# Side-chain replacements in a nanobody against a DUF4440 protein

The target is a bacterial DUF4440 domain-containing protein.

Target sequence: MRLRVLEHQEDTEQTVRISGDTAVVTAKLWEKGIENGEPFDYTVWFSDTYVRTPAGWRYVFGQSSLPLPKSAQ

Starting nanobody, numbered sequentially along the chain: QVQLVESGGGLVQAGGSLRLSCAASGRTSISYVFAWFRQAPGKEREFVAAVFPLGYPIYADSVKGRFTISRDNAKNTVFLQMNSLKPEDTAVYYCAAGPPRGGGLSEDNFRYWGQGTQVTVSS

Predicted structure:
């Protein structure tokens, strides 16, 4: 049984940066819903890093920030 | 909002092939992972394959080498090429979409889902 239900999941300010054989995709992500009976409503930045290989881009790393304060949202 | 519509399911003999499509519309994002899940009668929905924003694919062990996932960003469409099909592949196949969120591919990481398309593999 899943204990996390998403009501909203939207990203904005998407960017792709490519340097040689490395690409970084970033975006600001808003998620709202209920987890284990408790509401959540937060915005984070996330980044995903890819490296170019002969078979194409390979996802190698991802990280999200802590929730942003309301003034930064 | 994002809407996902699957197509391409059907009845096929074991050893055969099918190509599923998932058309995405609405406010899609370049940061989304697209994934296929499937649910056989009486079983829990299980992960099949996902494709990350820049085209990197991941597969469940049970389909690796037989299935190929791809995306056509110009058409906002995701494909699942299923080869060497087995009766065990019989299921309703669902398309899902959302940002990778730390690389997690569990079904509760995806907000947007299609209605599903039936794949039946007969012996």
């Amino acid at each position: 049984m899943r204990l996390r239900v998403l009501e909203h999941q939207e990203d904005t300010e998407q960017t792709v940066r490519i340097s040689g054989d490395t690409a970084v995709v970033t975006a600001k992500l808003w998620e709202k819903g209920i987890e284990n009976g408790e509401p959540f409503d937060y915005t984070v930045w996330f980044s995903d890093t890819y490296v170019r290989t002969p078979a194409g881009w390979r996802y190698v790393f991802g990280q999200s920030s802590l929730p942003l304060p309301k003034s930064a949202q | 909002q994002v809407q996902l519509v699957e197509s391409g399911g059907g009845l096929v003999q074991a050893g055969g092939s099918l190509r599923l499509s998932c058309a995405a519309s609405g406010r899609t994002s370049i940061s989304y992972v697209f994934a296929w899940f499937r649910q056989a009668p009486g079983k829990e929905r299980e992960f099949v394959a996902a494709v990350f924003p820049l085209g990197y694919p991941i597969y469940a062990d049970s389909v690796k080498g037989r299935f190929t996932i791809s995306r056509d960003n110009a058409k906002n469409t995701v494909f699942l090429q299923m080869n060497s099909l087995k009766p065990e592949d019989t299921a309703v196949y669902y398309c899902a979409a959302g940002p990778p969120r730390g690389g997690g591919l569990s079904e509760d990481n995806f907000r947007y889902w299609g209605q599903g398309t039936q794949v039946t593999v007969s012996s």

All structures and binding effects described here are predicted by computation, and none has been measured.

## The CDR1 and CDR2 contacts

The first trial, S29R in CDR1, is expected to hurt binding relative to the starting nanobody, which serves as the baseline. The binder's S29 hydrogen-bonds to target D11 and Q14. Arginine could in principle pair with the aspartate, but the variant cannot be placed reliably on the target, so its contacts offer no explanation. Serine stays.

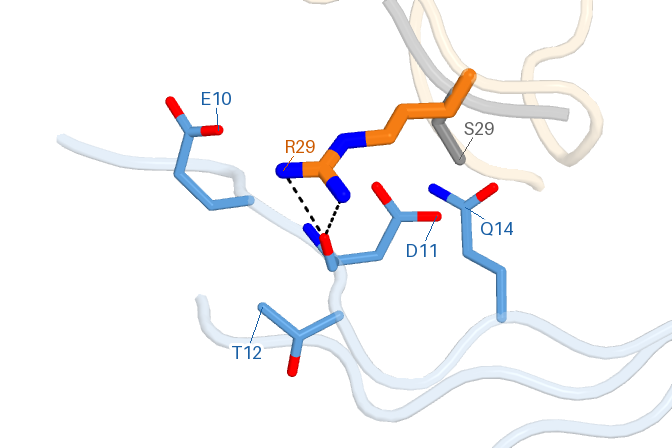
S29R near target D11 and Q14, with the old side chain in gray, the new one in orange and target residues in blue. Only one of the repeated predictions is pictured each time, with dashes for its possible hydrogen bonds; only those that persist from model to model count as bonds in the text.

The second trial combines Y56D in CDR2 with D108E in CDR3, and the pair underperforms in silico. In the baseline, the binder's Y56 lies against target R58 and Y59, while its D108 rests against target R2 and R4. The replacements remove an aromatic ring and lengthen an acidic side chain. With both changed and the resulting complex uncertain, this trial cannot separate their effects. Neither is kept.

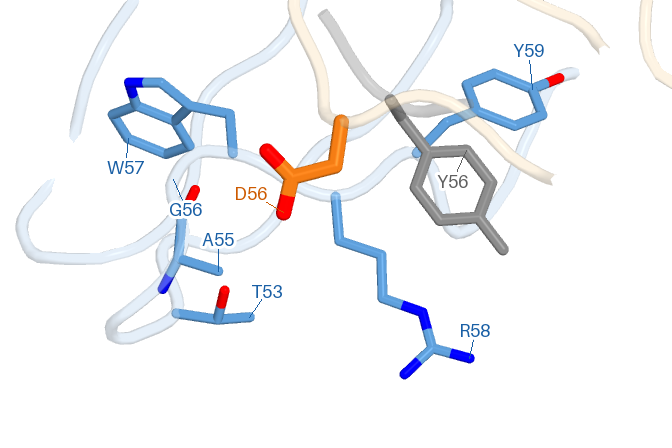
Y56D beside target W57, R58 and Y59.

Y56R, the third trial, is computed to be strongly unfavorable and is discarded. No dependable binding arrangement emerges. A plausible reading is that the flat tyrosine ring suits the surface formed by target R58 and Y59, whereas arginine gives up that ring and brings a positive charge close to another.

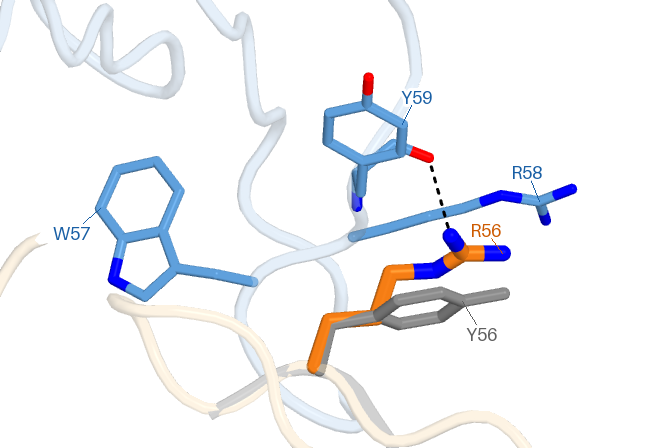
Y56R with target W57, R58 and Y59.

## Along CDR3

In the fourth trial, D108S is computed to be roughly neutral, so the baseline stands. Serine still reaches target R4 but no longer R2. Elsewhere, the binder's P99 gains contact with target D11, and its R111 loses a hydrogen bond to the backbone of target L6. Although position 108 faces two arginines, its negative charge appears dispensable.

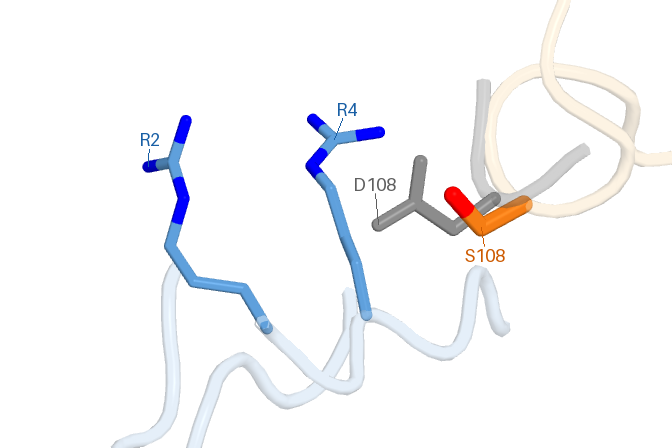
D108S next to target R2 and R4.

G103P is expected neither to help nor to hurt in the fifth trial, and is not adopted. The binder's glycine only grazes target Y59, and proline makes no lasting contact, although binder R27 gains a hydrogen bond to the backbone of target D11. Proline restricts a loop's flexibility, but that brings no evident advantage at this peripheral position.

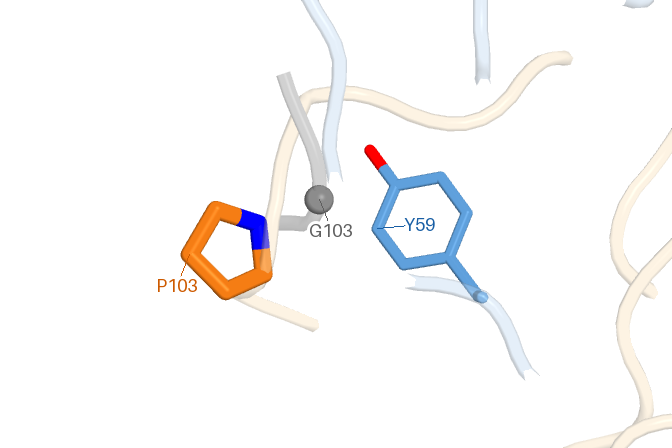
G103P and target Y59.

The sixth trial, F110L, performs much like the baseline in silico. Phenylalanine and leucine both merely brush target L6 and Q9, which may be why the ring is not missed. New contacts between binder Y32 and target D11, and between binder N109 and target R4, yield no net benefit. F110 remains.

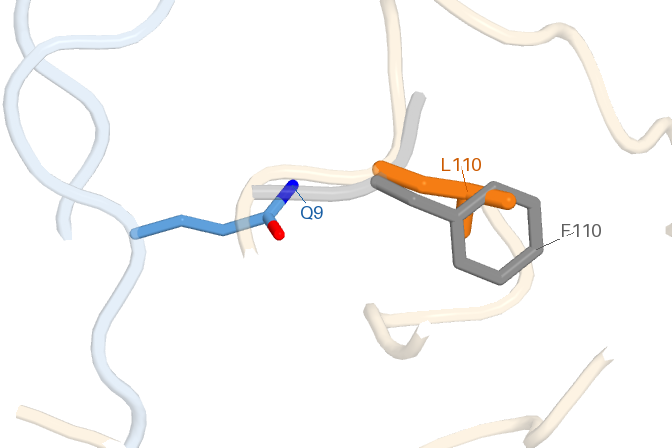
F110L near target Q9.

## The contacts around target R58, Q9 and Q14

The seventh trial makes Y56D alone, and it is computed to be unfavorable. The modelled complex is again uncertain. Aspartate could complement the charge of target R58, but it cannot cover R58 and Y59 as tyrosine does. Since both an acid and a base fare poorly here, the ring probably matters more than charge. This replacement could also account for the second trial's result, and it is dropped.

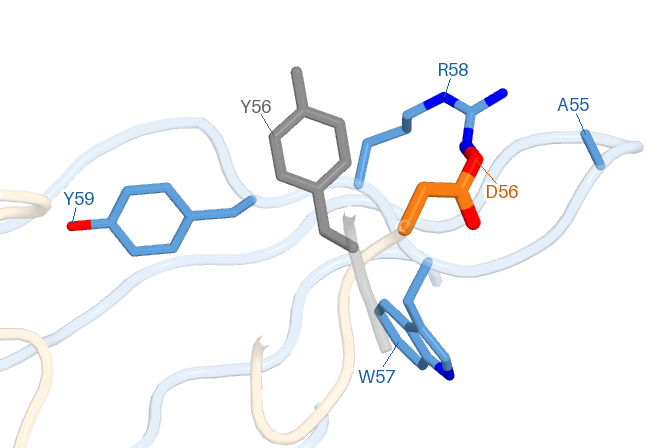
Y56D with target A55, W57, R58 and Y59.

R111I, in CDR3, is expected to hurt in the eighth trial and is set aside. The binder's R111 runs along target L6, E7 and Q9, hydrogen-bonding to the backbone of L6 and E7 while its own backbone bonds to Q9. Isoleucine is shorter and has no side-chain hydrogen-bond donors. The variant's placement is too uncertain to inspect, but losing arginine's reach and polar tip is a likely cause.

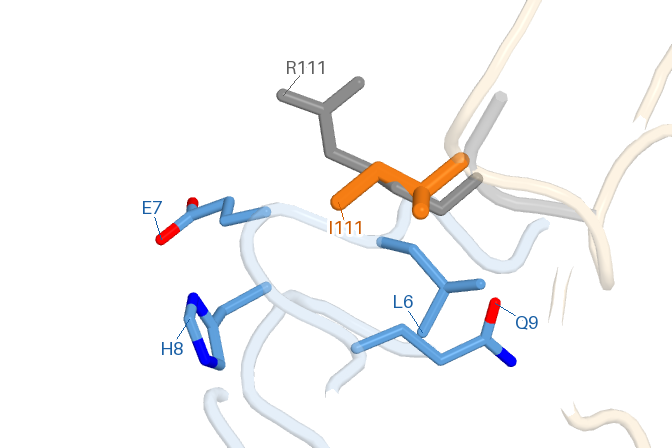
R111I alongside target L6, E7, H8 and Q9.

In the ninth trial, the CDR1 replacement I30S underperforms in silico. The binder's I30 leans against target Q14, and the serine variant has no reliable position on the target. Even a polar residue such as glutamine offers methylene groups for packing, and serine may be too small to cover them. Isoleucine is retained.

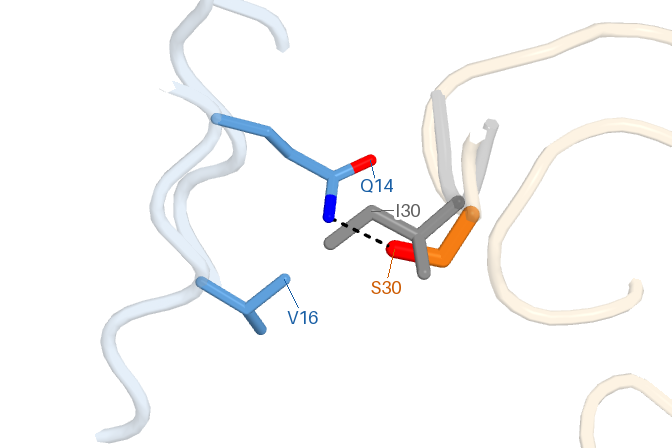
I30S near target Q14 and V16.

## The nonpolar patch and the CDR3 margin

S29L and L54I together, the tenth trial, are computed to make little difference and are not carried forward. Leucine at binder position 29 gives up the hydrogen bonds to target D11 and Q14, while binder R27 and Y32 form new contacts with D11, perhaps compensating. In CDR2, I54 keeps target Y50 and W57 as neighbors and exchanges V25 for A23. Serine's hydrogen bonds therefore seem replaceable, and their loss alone is unlikely to explain S29R.

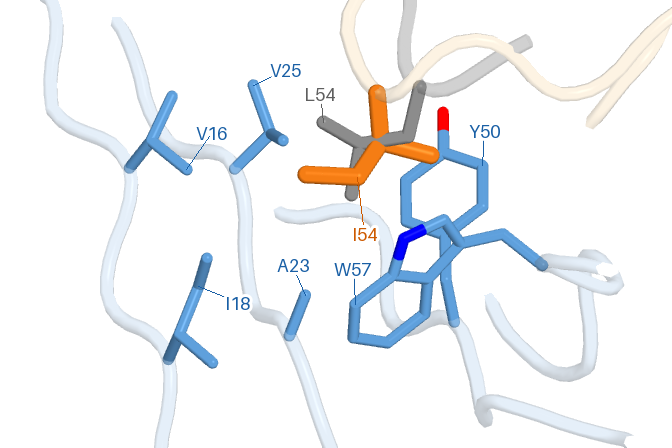
L54I among target A23, V25, Y50 and W57.

F110W, the eleventh trial, is expected to leave binding about the same. Even the larger ring only skims target L6 and Q9. Binder Y112 gains a hydrogen bond to target E10, while binder D108 loses contact with target R4. With smaller and larger hydrophobic residues both tolerated, position 110 appears to contribute little directly, and the baseline is unchanged.

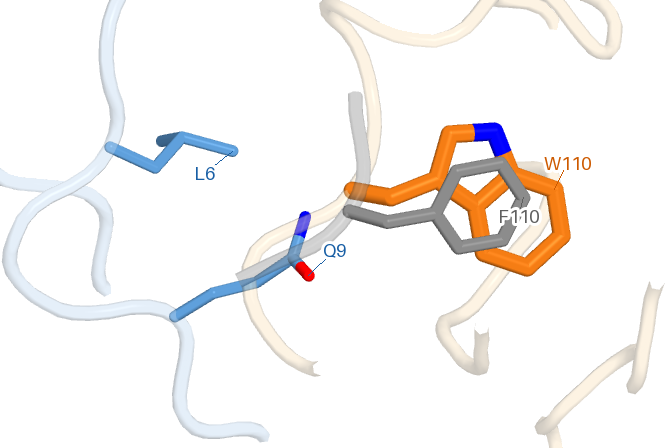
F110W close to target L6 and Q9.

The twelfth trial, P53L in CDR2, outperforms the baseline in silico by a wide margin. The binder's proline makes only glancing contact with target Y50, whereas leucine extends to target V25. Covering this nonpolar side chain probably supplies much of the gain, and removing proline also frees a backbone NH group. Binder Y112 gains a hydrogen bond to target E10, while binder S29 loses its bond to target Q14, and binder S31 and P99 lose contact with target F46. The L53 variant becomes the baseline.

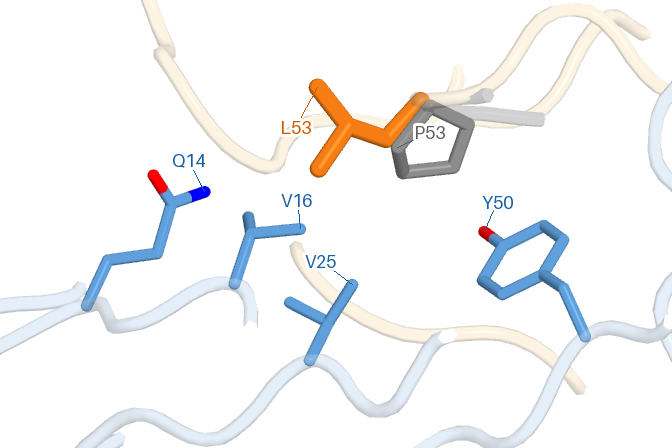
P53L with target Q14, V16, V25 and Y50.

## The surface around target Q9, D11 and F46

P99I and D108E, both in CDR3, are together computed to be favorable in the thirteenth trial. In the current baseline, the binder's P99 only grazes target Q9. Isoleucine nestles against target Q9, D11, L29 and F46, and its backbone hydrogen-bonds to Q9. Binder E108 simply keeps the aspartate's contact with target R4. In CDR1, I30 now meets target E10, and Y32 both contacts and hydrogen-bonds to target D11. The contacts suggest I99 as the main contributor, but neither replacement is tested alone. Both enter the baseline.

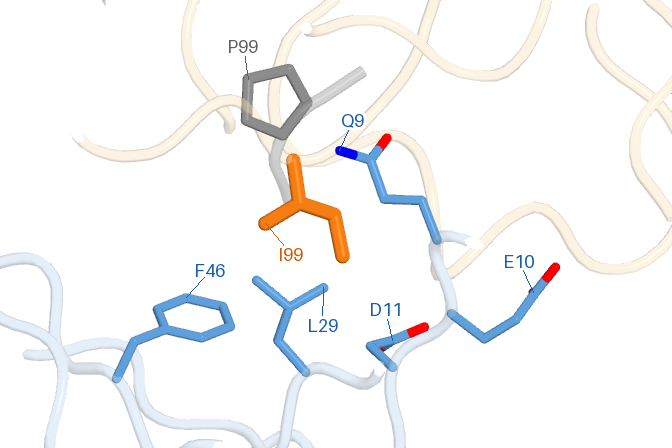
P99I among target Q9, E10, D11, L29 and F46.

The fourteenth trial pairs Y32W in CDR1 with E107P in CDR3 and is expected to hurt. The binder's Y32 hydrogen-bonds to target D11 and Q14 and lies against those residues, V25 and F46. Tryptophan, bulkier and lacking the hydroxyl, holds none of these contacts, and the backbone bond from binder L53 to target Y50 also disappears. Position 107 has no persistent target contact with either residue. Loss of the tyrosine is the more obvious cause, though proline could disturb CDR3. Both replacements are rejected.

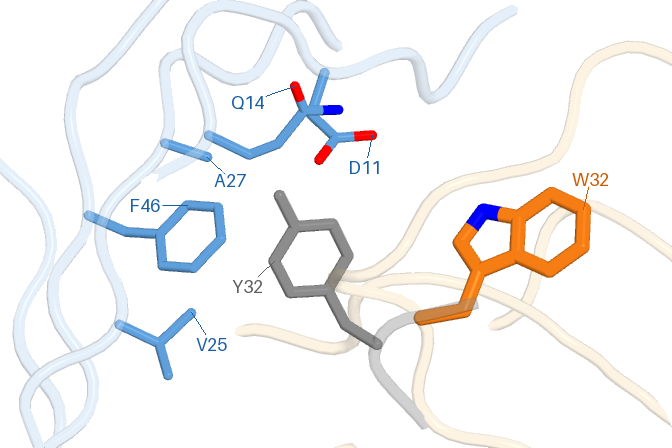
Y32W with target D11, Q14, V25, A27 and F46.

## The target's L6–Q9 strand and aromatic face

R111A, the fifteenth trial, is computed to be highly unfavorable and is not kept. Alanine still touches target L6 and Q9, but the contact with E7 and the hydrogen bonds to E7 and Q9 are gone. Other CDR3 contacts also lapse: binder E108 and N109 release target R4, and binder R101 loses its bond to the backbone of target S47. Taken with R111I, this suggests that the long, hydrogen-bonding arginine anchors the loop along the strand.

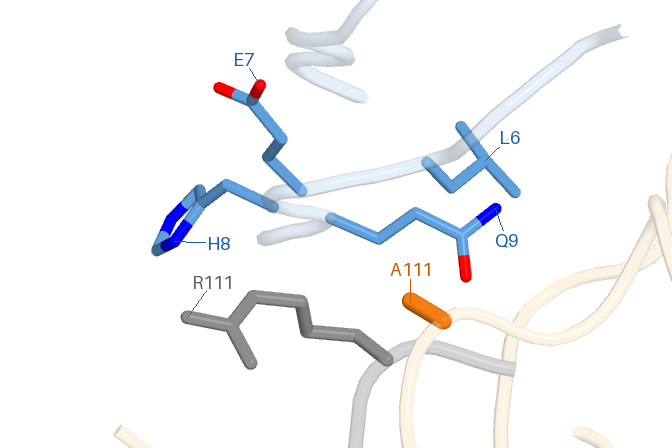
R111A beside target L6, E7, H8 and Q9.

Combining Y56D with R111A in the sixteenth trial gives a design that greatly underperforms in silico. The binder's D56 forms a salt bridge with target R58 but loses the ring's packing against R58 and Y59. Binder A111 touches target L6, H8 and Q9 and retains the backbone bond to Q9, yet loses E7. Each replacement was unfavorable alone, and the new salt bridge does not rescue the pair. The baseline holds.

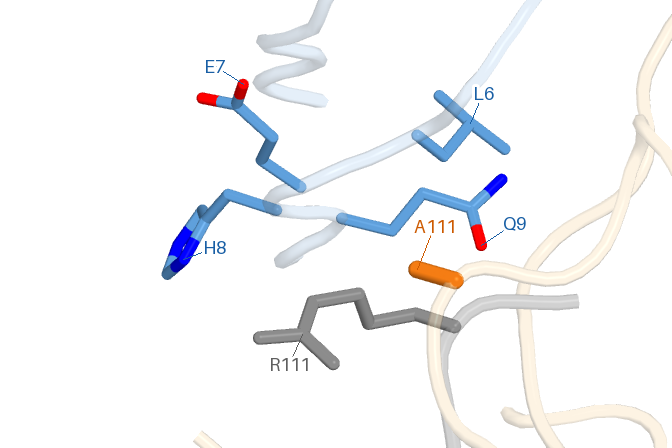
R111A, from the double replacement, with target L6, E7, H8 and Q9.

In the seventeenth trial, F52R in CDR2 together with F110L is expected to hurt. The binder's F52 contacts both target Y50 and Y59, whereas arginine keeps only Y59. The nanobody shifts on the target, and its R27 loses a salt bridge to target E10. Binder L110 remains marginal to the interface. Because F110L was neutral on the earlier baseline, the missing ring at position 52 is the likelier cause. Neither replacement is kept.

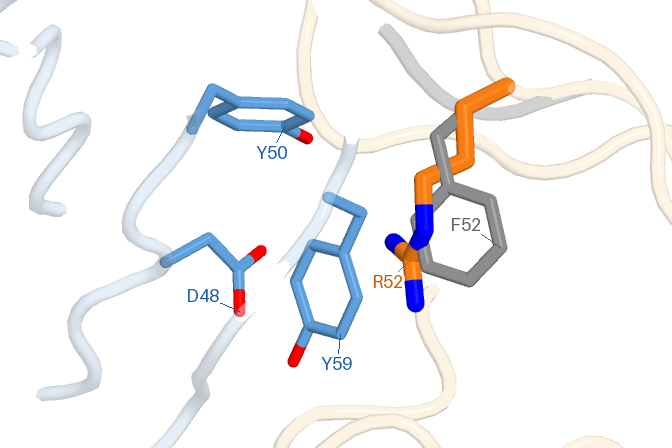
F52R near target D48, Y50 and Y59.

## The assembled interface

The best design overall comes from the thirteenth trial and carries P53L, P99I and D108E. It far outperforms the starting nanobody in silico, and its interface is modelled with confidence.

Final sequence: QVQLVESGGGLVQAGGSLRLSCAASGRTSISYVFAWFRQAPGKEREFVAAVFLLGYPIYADSVKGRFTISRDNAKNTVFLQMNSLKPEDTAVYYCAAGIPRGGGLSEENFRYWGQGTQVTVSS

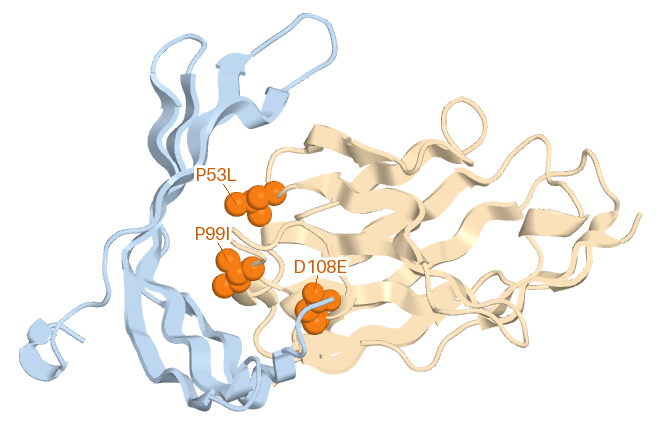
The final complex, with the target in pale blue, the binder in pale orange and the side chains that differ from the start as orange spheres.

## What the target asks of a binder

The predictions favor nonpolar and aromatic side chains in CDR2: L53 against target V25, leucine or perhaps isoleucine at 54 against target Y50 and W57, F52 against target Y50 and Y59, and Y56 across target R58 and Y59. Charged replacements at 56, and probably at 52, are best avoided, even when a salt bridge is available.

In CDR3, they favor R111 for its reach and hydrogen bonding along target L6 to Q9, which neither alanine nor isoleucine reproduces. I99, adopted together with E108, covers target L29 and F46 and bonds to Q9 through its backbone. Binder R101 adds a modelled salt bridge to target D48, though it is never varied. Positions 103, 108 and 110 tolerate the replacements tried, with no gain from any of them alone.

In CDR1, the predictions favor I30 over serine and a tyrosine at 32 that can both pack and hydrogen-bond around target D11 and Q14, while disfavoring arginine at 29 and probably tryptophan at 32. Overall, they favor covering the target's nonpolar patches with well-fitting side chains while preserving the hydrogen bonds along its L6–Q9 strand.